The target is a bacterial peptidase C39 domain-containing protein, possibly one domain of it: MNVTYIHEPTDLQCGQAVLAMVLGLPVAQVAEDLQNDRETDLKEMKSYLRAHGAWVSDVRVQVTEKSSLPPVCMLSLETPRCWHWSLYCDGTFYDPEHGVLDDFPDSARRYYWEIRL

The starting design is a minibinder of 66 residues: GWTNQGRRFYKRYRRIIDRMSPAQQAELQAFIAQFPDPDAPDGHTIDEDDPDAIEIIAEIRRLAAA

The two are predicted to dock like this:
Amino acid sequence: MNVTYIHEPTDLQCGQAVLAMVLGLPVAQVAEDLQNDRETDLKEMKSYLRAHGAWVSDVRVQVTEKSSLPPVCMLSLETPRCWHWSLYCDGTFYDPEHGVLDDFPDSARRYYWEIRL
Amino acid sequence: GWTNQGRRFYKRYRRIIDRMSPAQQAELQAFIAQFPDPDAPDGHTIDEDDPDAIEIIAEIRRLAAA
Repeated sequence: MNVTYIHEPTDLQCGQAVLAMVLGLPVAQVAEDLQNDRETDLKEMKSYLRAHGAWVSDVRVQVTEKSSLPPVCMLSLETPRCWHWSLYCDGTFYDPEHGVLDDFPDSARRYYWEIRL
Repeated sequence: GWTNQGRRFYKRYRRIIDRMSPAQQAELQAFIAQFPDPDAPDGHTIDEDDPDAIEIIAEIRRLAAA
């Protein structure tokens, strides 16, 4: 999968940015389709991906090590000040707030859901 | 610091809360800590119809207005 990085348009739209990066869509289109320009919940994230033909795992998996991550997954990260949606793909983190990173953003607890296109 | 519940409100009201003094932020943290703190790491959103959320939002607005 080839990801074009998308920075979150606002502090609240990390979820829309993740969906946009996975599906290759404009972030504004994702927000319009969801009728939501604020924080997204897990149900919205999964339903949107599935409606666009992606397979998304059902049960969250807690992770500590990058080496334990599947090839493509969305992440829910406990950062110092918020819970945050982020994207992992083939060794690289595409974080809507912090950019393109080689390791997890600063976070305590980390959960993922595997994505298959 | 921020609880799981507090993190949701901090994200939503980040611009407002960052303008509060350290003392006000500590007061808000203590206020939020009085409510249940569900461990819902996949729950990034606020239910604005929840009575607890209504009280927390009111406290954020009160502190911001002071």

The site on the target includes strands bearing S76, E78, C82, H84, R109 and the aromatic residues W83, W85, Y111 and W113. Loops add the acidic D11, E39, D41 and E97 and the basic R38, R60 and R81, while L12 and L42 offer aliphatic surface. Nothing here comes from an assay; all structures and effects on binding are a model's predictions.

## Trial 1: position 43

Mutating G to Q at position 43, in a binder loop, makes predicted binding far stronger. The model cannot reliably place the starting design, whereas the variant settles with Q43 against the target's D41. The added side chain may help, as may the loss of glycine's flexibility, but there is no dependable earlier pose for comparison. Q43 is carried forward.

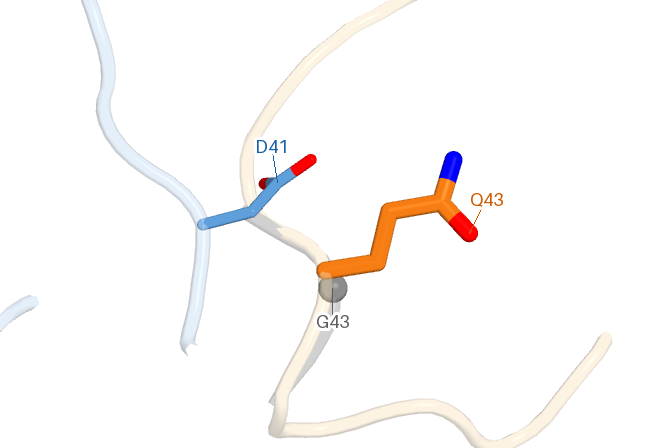
G to Q at position 43 beside target D41, with the old residue in gray, the new in orange and the target's in blue. These views use one predicted model apiece and draw its polar contacts as dashes; a bond that most other predictions lack is treated as absent in the text.

## Trial 2: position 4

With N to D at position 4, in the first helix, the binder ranks far below the best design so far. N4 rests against target W83 and hydrogen-bonds to target R109; the variant has no dependable placement. Aspartate is similar in shape, which suggests that its charge or its lack of a side-chain hydrogen-bond donor is responsible. N4 stays.

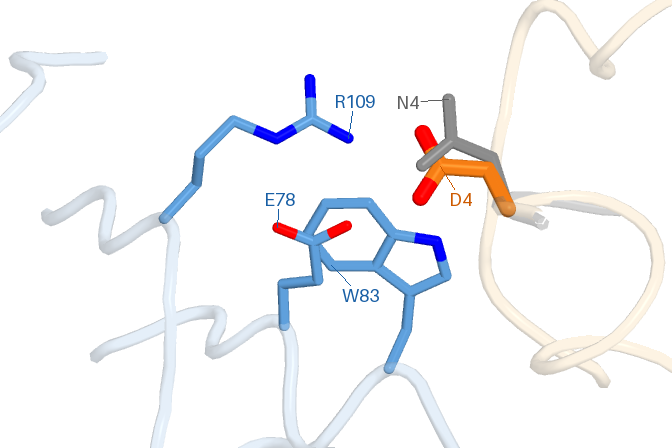
N to D at position 4, superposed on the earlier pose, with target E78, W83 and R109.

## Trial 3: position 16

Changing I to L at position 16 leaves predicted binding about the same. Neither isomer makes a lasting contact with the target from this part of the first helix, and the two are similarly hydrophobic. The design keeps I16.

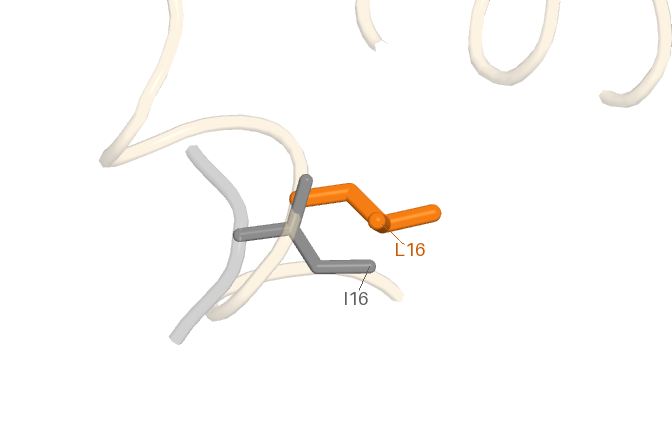
I to L at position 16, with no target residue near enough to draw.

## Trial 4: position 40

The mutation A to G at position 40 is predicted to improve binding. In the binder's loop, A40 has no persistent target contact, and G40 only grazes target W83. The neighbouring binder residue D39, however, moves its salt bridge from target R109 to target R60. Glycine permits backbone angles that alanine disfavors, so it may let the loop seat differently. G40 joins Q43 in the best design so far.

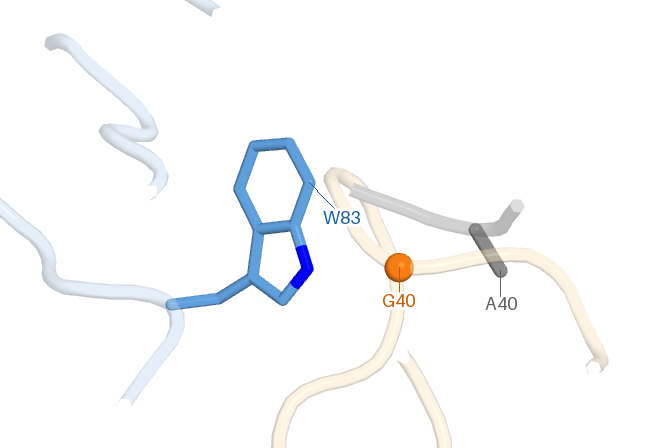
A to G at position 40, with target W83.

## Trial 5: position 4

Tried alongside G40, N to D at position 4 makes the design far less likely to bind, by the model. Here N4 hydrogen-bonds to both W83 and R109 of the target and lies against the tryptophan. With aspartate the binder's position again becomes uncertain, so the mutation is dropped.

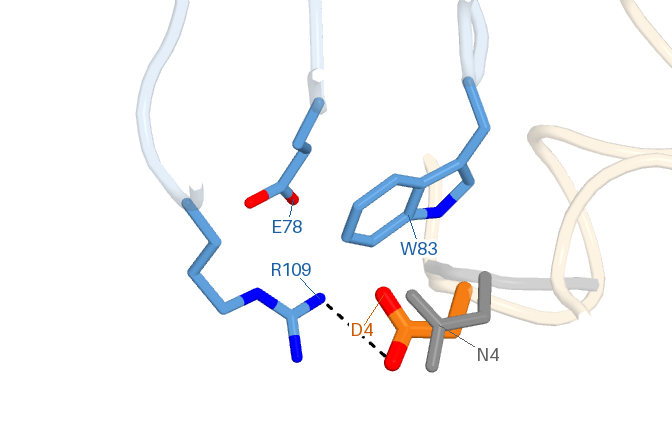
N to D at position 4, with target E78, W83 and R109.

## Trial 6: position 11

Predicted binding is much weaker after K to I at position 11. From the first helix, K11 lies along target L12, E39 and C82 and hydrogen-bonds to the backbone of target W83. The model finds no convincing arrangement for the variant, plausibly because short, branched isoleucine has neither lysine's reach nor its amino group. K11 is retained.

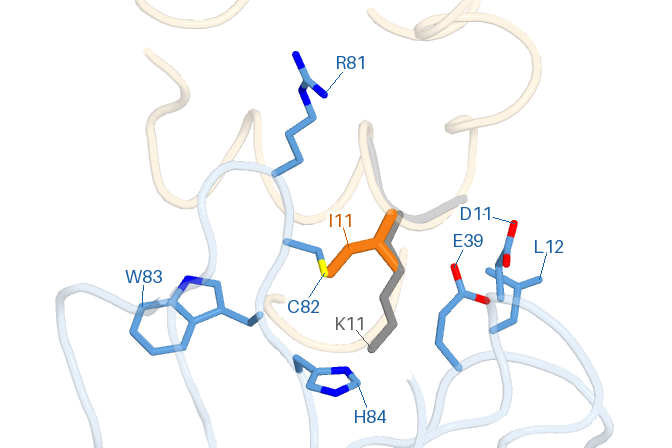
K to I at position 11, superposed on the earlier pose, with target residues including L12, E39, C82 and W83.

## Trial 7: position 7

The design with R to N at position 7 ranks far lower. Binder R7 touches target E78, R81, C82 and W83, forming a salt bridge with E78 and a hydrogen bond to the target backbone at T79. Asparagine is neutral and probably too short to span these partners, and the variant cannot be placed reliably. R7 remains.

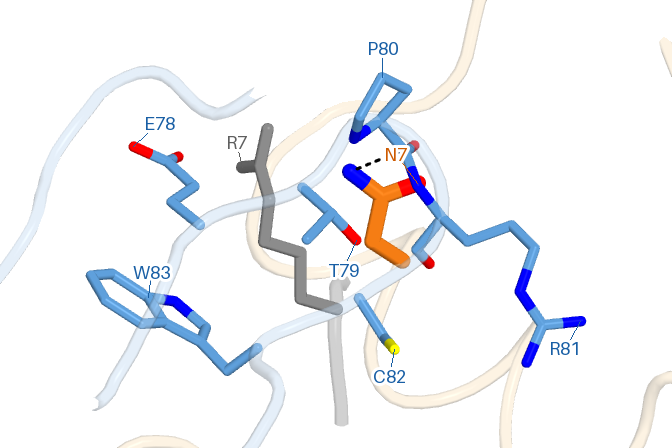
R to N at position 7, with target E78 through W83.

## Trial 8: position 44

Mutating H to V at position 44 is predicted to impair binding severely. From the binder's loop, H44 nestles against target W83, H84 and W85. Its side chain hydrogen-bonds to the target's S76, W85 and W83 backbone, and its own backbone bonds to target D41.

Valine merely brushes D41. Binder Q43 loses its contact with that residue and T45 its hydrogen bonds to it, while binder R7 comes near the like charge of target R109. The polar histidine ring therefore seems to anchor its neighbours too, and it is kept.

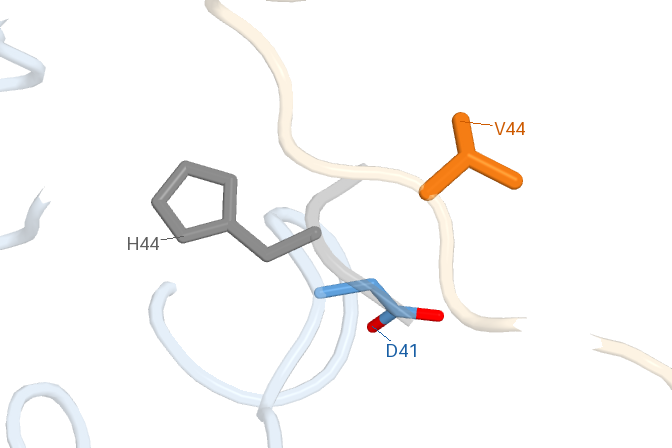
H to V at position 44, with target D41 and the old binder superposed on the new pose.

## Trial 9: position 53

With A to S at position 53, in the third helix, the binder ranks higher. Neither residue has a consistent contact with the target, so the contacts do not explain the gain. S53 is carried forward with G40 and Q43.

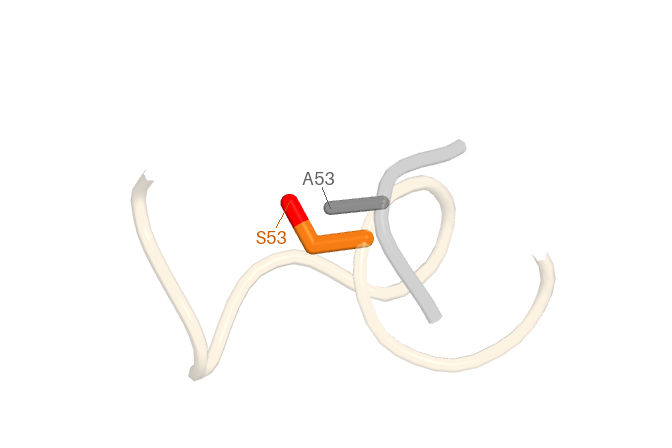
A to S at position 53, with no target residue within drawing range.

## Trial 10: position 41

Changing P to A at position 41 leaves predicted binding far weaker. Binder P41 fits against target R60, W83 and Y111, and its backbone hydrogen-bonds to target S76. Alanine touches target W113 instead. Elsewhere, binder W2 and Y10 gain contacts with target R81, and binder R14 is no longer close to that like charge, but these shifts do not compensate. Proline's ring probably supplies both fit and loop rigidity, and P41 stays.

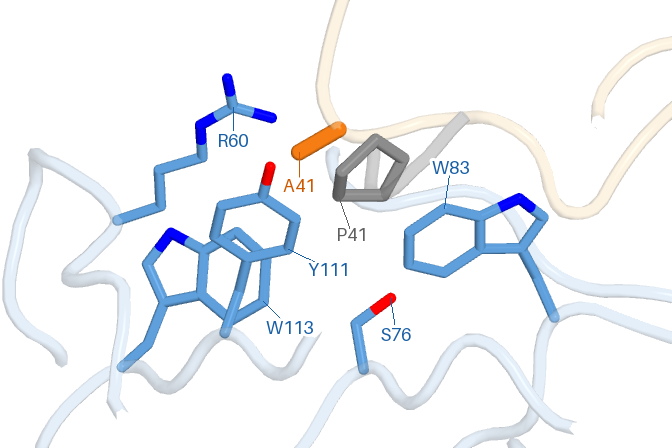
P to A at position 41, with target R60, S76, W83, Y111 and W113.

## Trial 11: position 4

In the design carrying S53, N to D at position 4 ranks far lower. This time the variant has an interpretable pose: D4 keeps a hydrogen bond to target W83 and forms a salt bridge with target R109, but it no longer lies snugly against W83 and sits near the negative target E78. Binder R7 also approaches R109, and three contacts disappear, those of binder K11, R12 and D39 with target L12, R38 and R60 respectively. Repulsion and lost contacts appear to outweigh the new salt bridge, and N4 is kept.

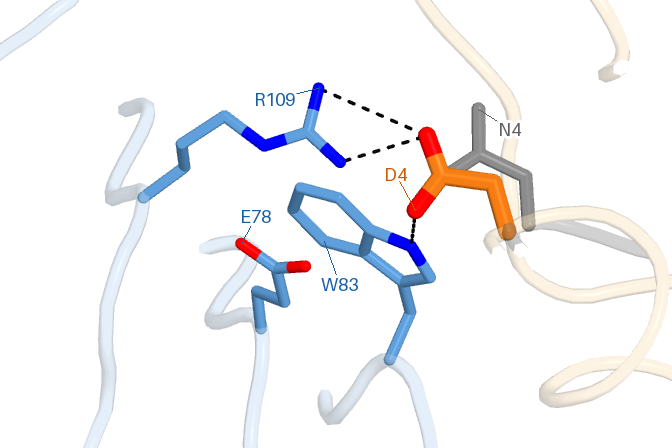
N to D at position 4, among target E78, W83 and R109.

## Trial 12: position 39

By the model, D to N at position 39 makes the design much less likely to bind. The binder's D39 forms a salt bridge from the loop to target R60, and with asparagine no clear binding mode emerges. Since the two side chains are nearly the same size, the charge is probably what matters. D39 is retained.

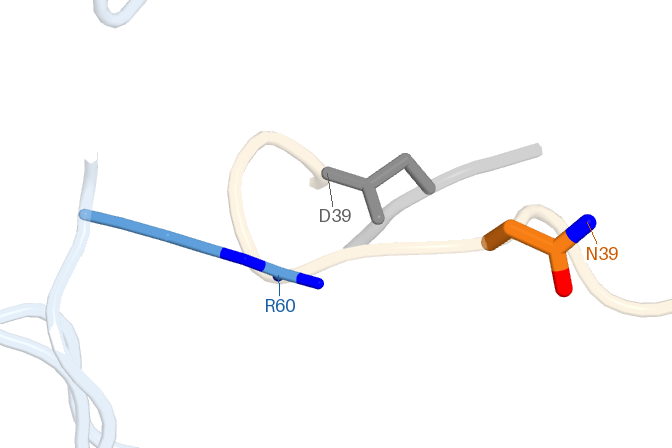
D to N at position 39, with target R60.

## Trial 13: position 44

The mutation H to I at position 44 is predicted to impair binding greatly. Whereas H44 engages target D41, S76 and W83 through W85, the variant has no trustworthy pose. Isoleucine is larger than valine but likewise lacks a flat ring and polar groups, so hydrophobic bulk seems a poor substitute. H44 stays.

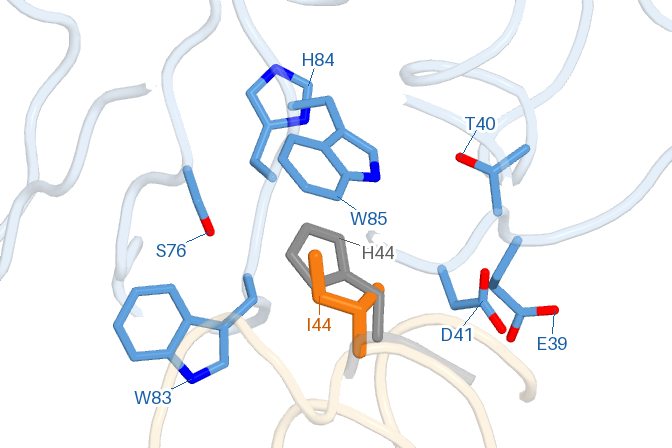
H to I at position 44, with target residues including D41, S76, W83, H84 and W85.

## Trial 14: position 18

After D to Q at position 18, predicted binding is far weaker. D18, in the binder's first helix, forms a salt bridge with target R81, and the model cannot settle on a placement for the glutamine variant. Removing a negative charge from this strongly basic helix is a plausible cause. The mutation is discarded.

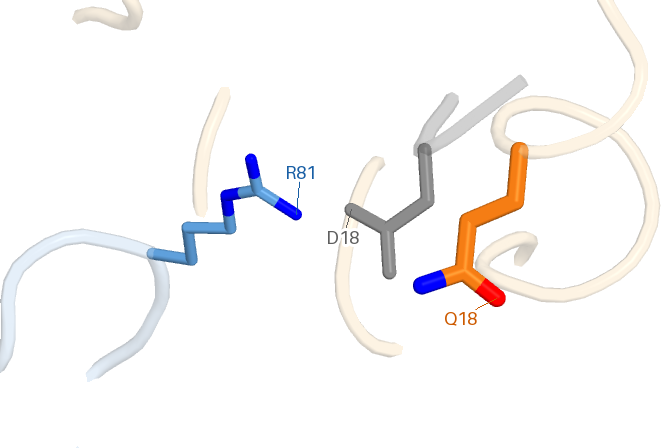
D to Q at position 18, with target R81.

## Trial 15: position 11

Repeated with S53 present, K to I at position 11 ranks far below the best design so far. K11 still touches target L12, E39 and C82 and bonds to the W83 backbone, and replacing it again leaves the complex ill-defined. This supports a need for a long side chain with a polar tip, and K11 remains.

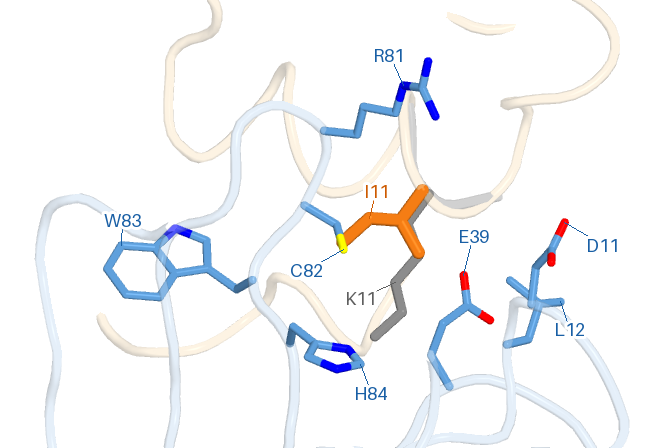
K to I at position 11, overlaid on the earlier pose, with target residues including L12, E39, C82 and W83.

## Trial 16: position 18

The design with D to E at position 18 ranks about level with the best design so far. E18 loses the salt bridge to target R81 and finds no stable partner on the target. Meanwhile binder Y10 gains a hydrogen bond to R81, and binder R14 no longer lies close to it. The bridge itself thus seems dispensable, and the contrast with glutamine suggests that negative charge matters more than this particular pairing. D18 is kept.

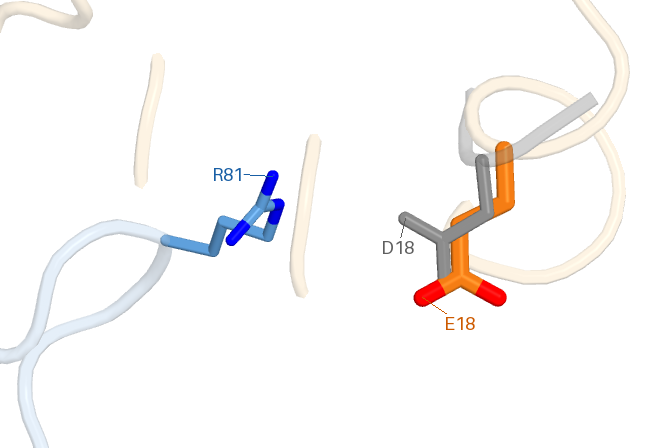
D to E at position 18, with target R81.

## The final design and what the target favors

The best design overall combines A to G at position 40, G to Q at position 43 and A to S at position 53: GWTNQGRRFYKRYRRIIDRMSPAQQAELQAFIAQFPDPDGPDQHTIDEDDPDSIEIIAEIRRLAAA

It ranks far higher than the starting design, and the model places its interface with confidence.

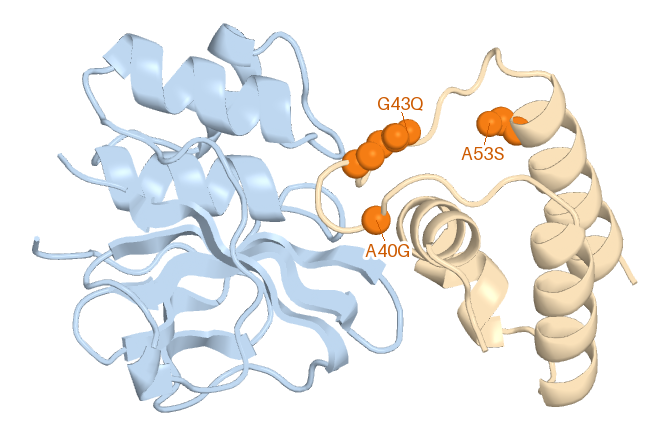
The final complex, with the target in pale blue, the binder in pale orange and side chains that differ from the start as orange spheres.

The predictions favor a binder that meets the strand around target W83 with both a helix and a loop. In the helix, they favor a neutral amide at position 4, arginine at 7 to reach target E78, lysine at 11 to reach the target backbone, and either acidic residue at 18. In the loop, they favor a negative charge at 39 facing target R60, proline at 41 against the aromatic surface, and histidine at 44 for its ring and hydrogen bonds. Glutamine is preferred to glycine at 43, glycine to alanine at 40 and, for no evident reason, serine to alanine at 53. Binder R12, R14, R15, D42 and E48 form further modelled salt bridges, but their importance is untested.

The changes to avoid, according to the model, are adding negative charge at binder position 4, neutralizing 18 or 39, shortening 7, replacing the proline at 41 with alanine, and putting branched aliphatic side chains at 11 or 44.